# A minibinder against a Bacteroidota peptidase C51 domain

The surface covered by this binder was a stretch of strands, bordered by loops and a short helical segment, on a peptidase C51 domain-containing protein from Bacteroidota. Arginines and lysines lay there beside aromatic and aliphatic side chains.

Target sequence: MRQKVVGIYSAEIGVRERTGNNDGEKVEMYLKSCGLKKGQPWCAAFVTWTFQQAGVETVISAYSPSWFPAKKVIYTHGSKQNLIPVQADVFGIYFSSKGRIAHVGFIDQWAENSSFCITVEGNTNEAGSREGDGVYRKRRLKKQIYKVSRWI

Starting binder, a helical design of 93 residues: SDQERQNNMEFLDMLVSVMEYVIQTPDIPVSEVQEVLNALNREEPRTAEERRYHQQVADMLQEIIDHPERLEAVKARMRALIREINARIRELQ

Modelled complex:
Amino acid sequence: MRQKVVGIYSAEIGVRERTGNNDGEKVEMYLKSCGLKKGQPWCAAFVTWTFQQAGVETVISAYSPSWFPAKKVIYTHGSKQNLIPVQADVFGIYFSSKGRIAHVGFIDQWAENSSFCITVEGNTNEAGSREGDGVYRKRRLKKQIYKVSRWI
Amino acid sequence: SDQERQNNMEFLDMLVSVMEYVIQTPDIPVSEVQEVLNALNREEPRTAEERRYHQQVADMLQEIIDHPERLEAVKARMRALIREINARIRELQ
């Protein structure tokens, strides 16, 4: 199951929005998995779509906080009772401007002896910033990761 | 090559991630900024462009450490640099 999820999200690296307005054939397909049309932030929809393709039963949501119900959270920044994130776990980033998690994606590698992790994510967010326009494999500071949830 | 381009994008994204953490952490303690600077300094830039951006980020982190009262002014400069780097990442795609 985990390897199937990894294979699915990895195959999407390089997908780009058509015009930069949360659009394009693949982006619209991610949004459709959540019942949405083009033009919406789609980082959470990408996560939803990926799990649906893998046949994993999860929440269906384009709303980033929905991915972090207490029962599924295994890591919170600053907690003493964290598990080690693994490949295909779901990360969330907190935005003070929104007062909530507003970006979500997959942990692809959590090297224990590094300050940085590797992610695969739809590089948009729900806070209105214009950070990205596609699916990227990225290197991120672990301190930036607010929560990690495990669905498989 | 595609690999060199991906490596460059990941290095630049790393710099963005560092600055985002500082911007998004209200009243970030100097000890936290020092930890972030130490983490950044363990990463080796591979190109002149990467070295220039790396140095700018390292200098801004050092400025916060040396002059904590300047935190909000440095955050404003970080936001501007993030826009510049994100534009560069888009060019590399």

All structures and effects on binding were computed, and none was measured experimentally. Each round made one or more swaps in the template, the best design so far, and swaps were carried forward only when the variant ranked higher.

## Helix 1 and its neighbors along the strands

Round 1. Following E10D/E32R, the target was predicted to be bound less well than by the template. On binder helix 1, the shorter D10 kept the salt bridge to target R137. On helix 2, R32 lost the bridge that E32 had made to target K143, and some packing elsewhere disappeared. Charge reversal was a plausible cause, though neither swap was isolated.

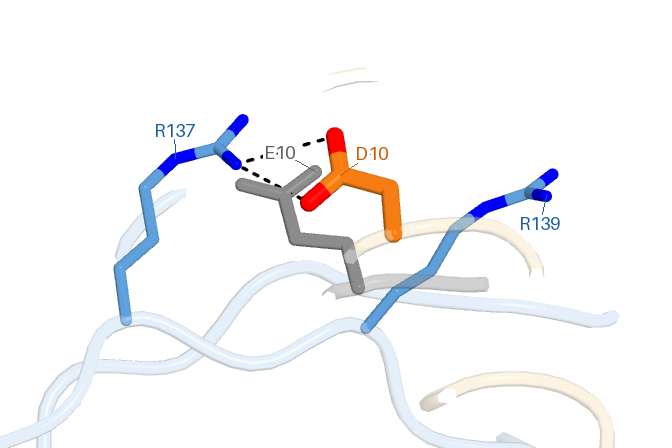
E10D beside target R137 and R139, with the old side chain gray, the new one orange and target residues blue. Each close-up shows one of several predicted models, with close polar atoms joined by dashes; some don't hold up in repeat predictions, and the text doesn't count them.

Round 2. Where S17Q/E20H was made, modelled affinity slipped. Binder S17 had touched target R140 and hydrogen-bonded to Q144 and the L141 backbone; the longer Q17 lost the backbone bond. Binder E20 had formed a salt bridge with target R140 and a hydrogen bond with Q144, whereas H20 bonded to the target's A127 backbone. The binder also shifted position.

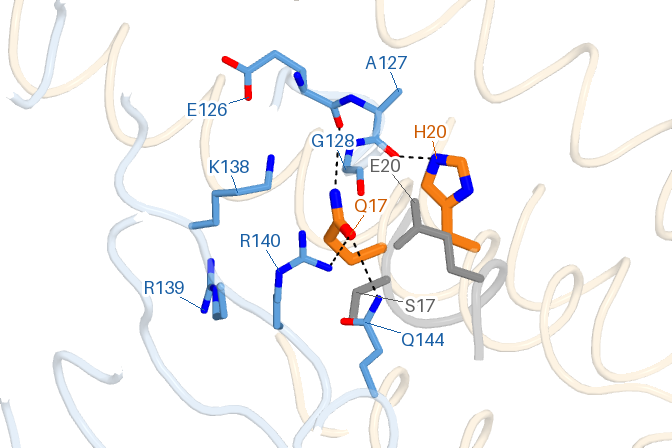
S17Q/E20H near target A127, R140 and Q144.

Round 3. If tested, E20R/E43D was expected to come out far behind the template. Binder R20 traded target R140 and Q144 for a salt bridge to E126, close to the like charge of K138. In a binder loop, D43 still paired with target R139 but no longer lay against F116. Binder E10 and S17 also lost contacts, suggesting that disruption spread along the helix.

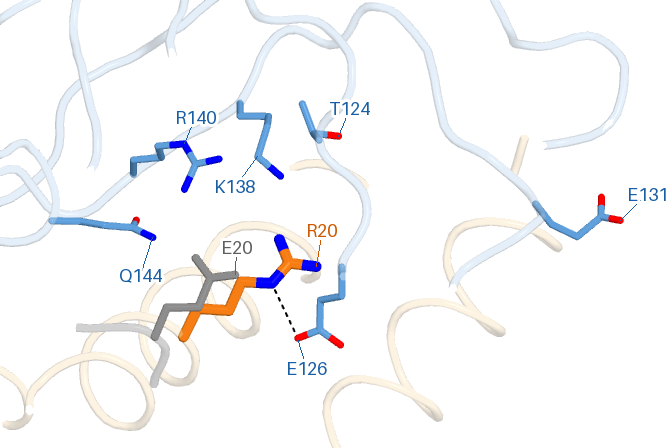
E20R among target E126, K138 and R140.

Round 4. For E20D/Y21Q, predicted binding went down sharply. Binder E20 had engaged target R140 and Q144, while the binder's Y21 ring had rested on target L141 and K143. The variant could not be placed reliably, so its contacts were unknown.

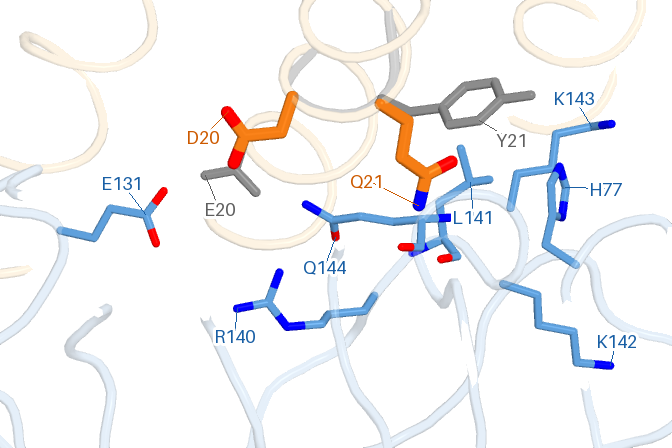
E20D/Y21Q laid onto the template's pose, near target R140, L141, K143 and Q144.

Round 5. After Q24S, the target was expected to be bound about as well as by the template. Binder Q24, on helix 1, had only grazed target I93, Y94, F95 and Q144, and serine made no lasting contact. There was apparently little to lose by shortening it.

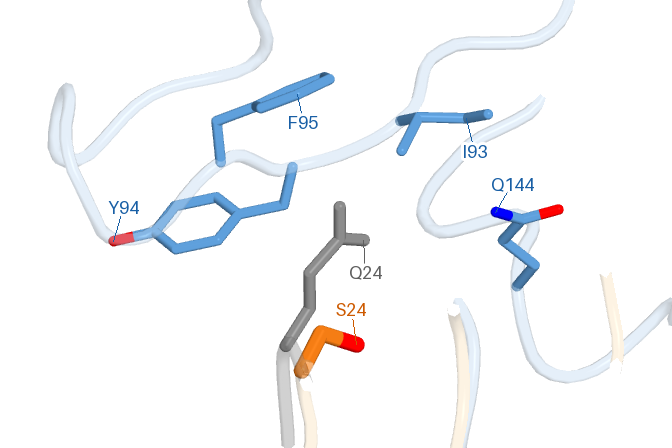
Q24S beside target I93, Y94, F95 and Q144.

Round 6. With Q6D/S17T, computed affinity fell steeply. Binder Q6 had hydrogen-bonded to the target's R137 backbone, which D6 did not. The branched T17 bonded to the backbone of target R139 instead of L141, the binder moved, and its E20 let go of target R140 and Q144. Both replacements for S17 thus accompanied a shifted pose, hinting that serine's small size mattered, although each came with another swap.

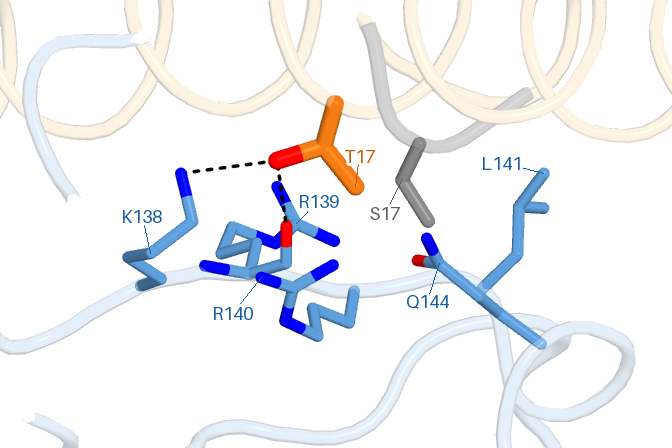
S17T near target R139, R140, L141 and Q144.

Round 7. D13V was predicted to finish well behind the template in a test. Binder D13 had lain against target K138, and so did valine, so the contacts did not explain the loss. Removing a negative charge beside such a basic surface may have been costly.

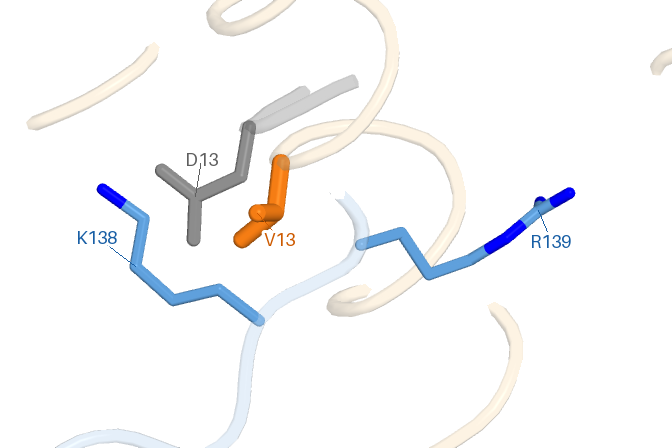
D13V beside target K138 and R139.

Round 8. With Y21Q alone, modelled binding went down greatly. Glutamine still touched target L141 and K143, but binder E32 lost its salt bridge to K143. A broad aromatic ring probably covered the leucine and the lysine's hydrocarbon stem better than a flexible amide could. This swap alone could have accounted for round 4.

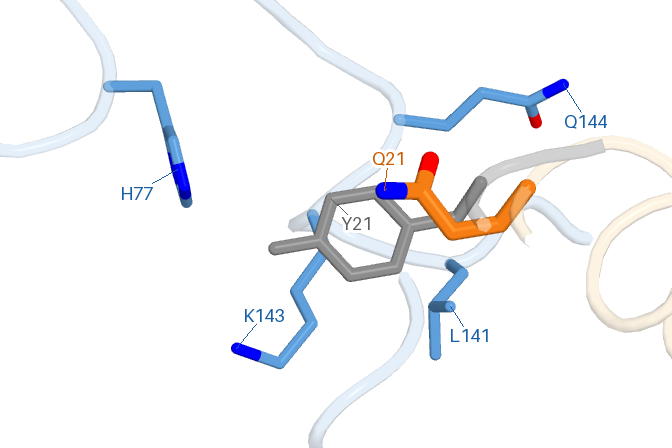
Y21Q beside target L141 and K143.

Round 9. Following M9E/Y21I, the target was predicted to be held far more weakly than by the template. The binder gave up M9, which had leaned on target Y136, and its ring over target L141 and K143. No dependable pose emerged, and the cost could not be divided between the swaps.

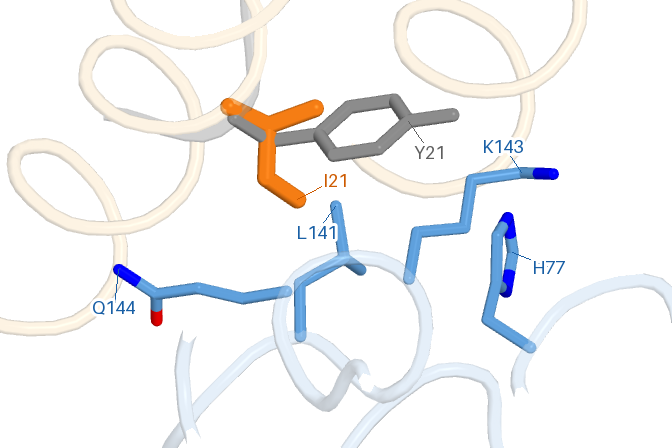
Y21I near target L141, K143 and Q144.

Round 10. Where E20N/E43S was introduced, expected affinity dropped sharply. The binder's salt bridges to target R140 and R139 vanished: N20 bonded to the target's A127 backbone, and S43 merely brushed R139. In the shifted pose, binder S17 lost its contacts, and a new bridge from binder D13 to target R130 evidently did not compensate.

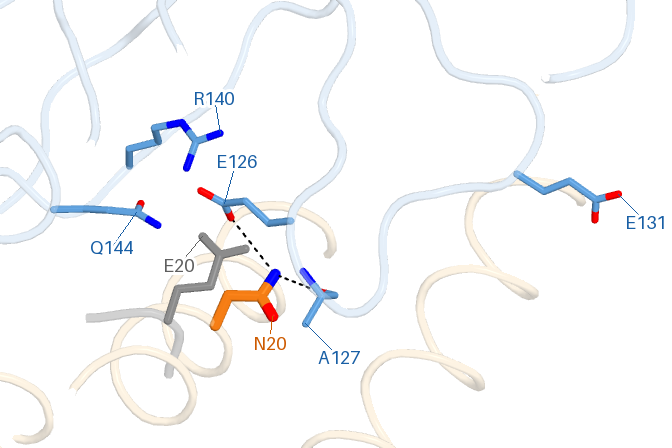
E20N near target A127, R140 and Q144.

## The edges of the site: helix 4 and the end of helix 1

Round 11. If tested, N86H was expected to come out about level with the template. Binder N86, on helix 4, had scarcely reached target E131. Histidine settled against it and hydrogen-bonded to its backbone, but the added contact brought no clear benefit, perhaps because water competed for the same groups.

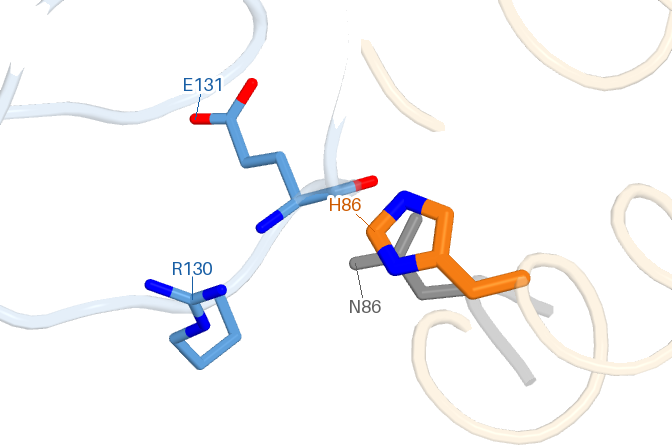
N86H beside target R130 and E131.

Round 12. For Q24N, predicted binding went up, and this variant became the template. Where glutamine had only skimmed the surface, binder N24 hydrogen-bonded to the backbones of target Y94 and S96, made further bonds with S96 and nestled against F95. Since serine had made little difference here, the gain likely came from an amide held at a suitable length.

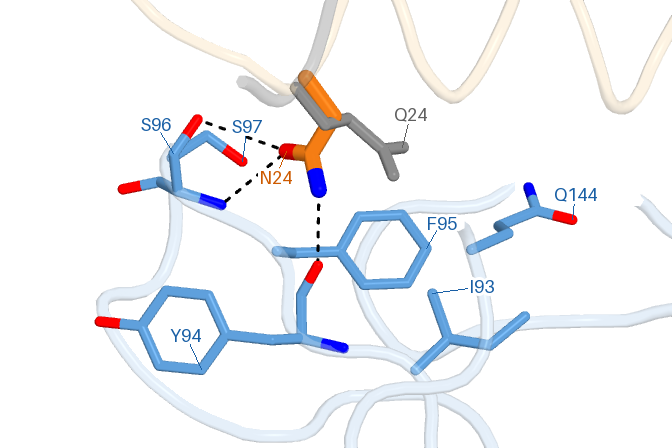
Q24N beside target Y94, F95 and S96.

## Around target F116, R139 and K143

Round 13. After M14Y/E43W, the target was expected to be bound far less well than by the new template. Binder M14 and E43 had both touched target F116 and engaged R139, the former through packing and a backbone hydrogen bond, the latter through a salt bridge. Large rings may have crowded this shared patch, but there was no trustworthy pose to confirm it.

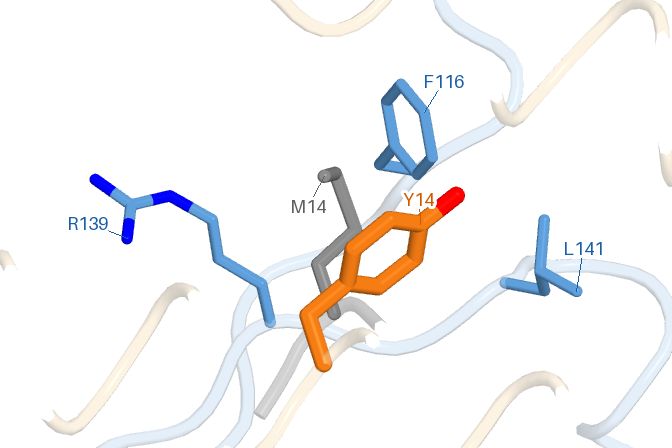
M14Y near target F116, R139 and L141.

Round 14. Where E10L/E32D was made, computed affinity climbed, and both swaps joined N24 in the template. Binder L10 exchanged a salt bridge with target R137 for packing against K138 and R139, whose long stems can offer a nonpolar surface. Binder D32 lost the bridge to target K143, while binder E35 regained its packing there. Leucine seemed the likelier source of the gain, but neither swap was tried alone.

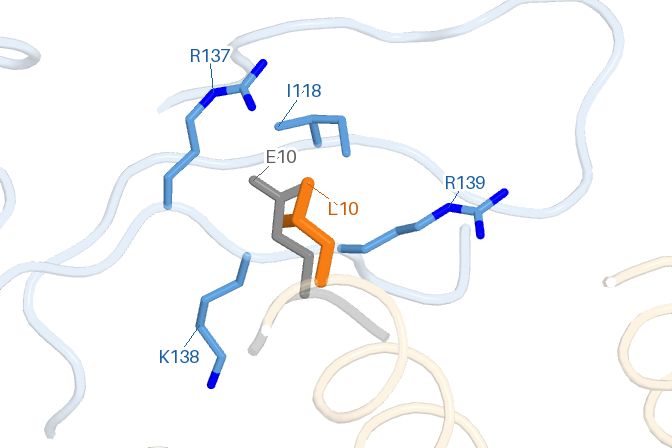
E10L beside target R137, K138 and R139.

Round 15. E35R/R83K was predicted to test roughly level with the template, which stayed unchanged. Binder R35 lost E35's packing and salt bridge with target K143, and position 83 on helix 4 had no stable target contact before or after. That bridge therefore appeared dispensable.

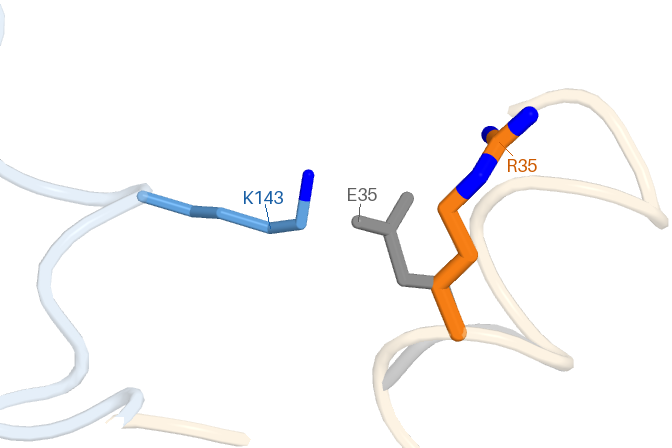
E35R beside target K143.

## The whole interface

The best design of the series carried E10L/Q24N/E32D and ranked far above the start in predicted binding.

Final sequence: SDQERQNNMLFLDMLVSVMEYVINTPDIPVSDVQEVLNALNREEPRTAEERRYHQQVADMLQEIIDHPERLEAVKARMRALIREINARIRELQ

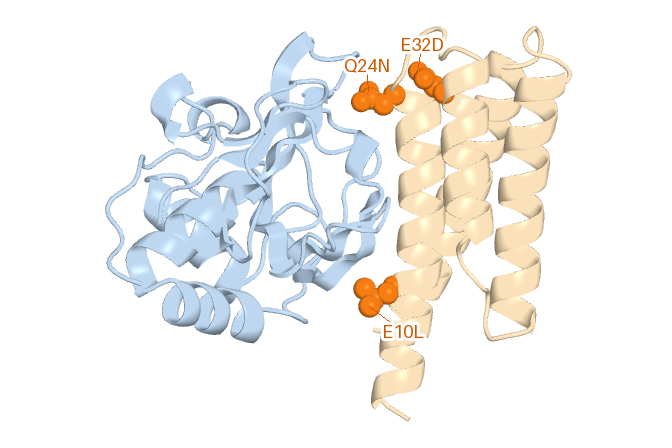
The final complex, with the target pale blue, the binder pale orange and the E10L/Q24N/E32D side chains as orange spheres.

The predictions favored an interface carried by binder helix 1. Single swaps gave the clearest preferences: aspartate at 13 beside target K138, tyrosine at 21 over target L141 and K143, and asparagine at 24 bonding to target Y94 and S96. Paired swaps pointed less firmly to leucine at 10, methionine at 14, a small serine at 17, and glutamates at 20 and 43 facing target R140 and R139, respectively.

Binder positions 35, 83 and 86 appeared tolerant. The changes to avoid, by these predictions, were removing the acids at 13, 20 and 43, giving up the ring at 21, enlarging 17, and placing bulky aromatics at 14 and 43 together.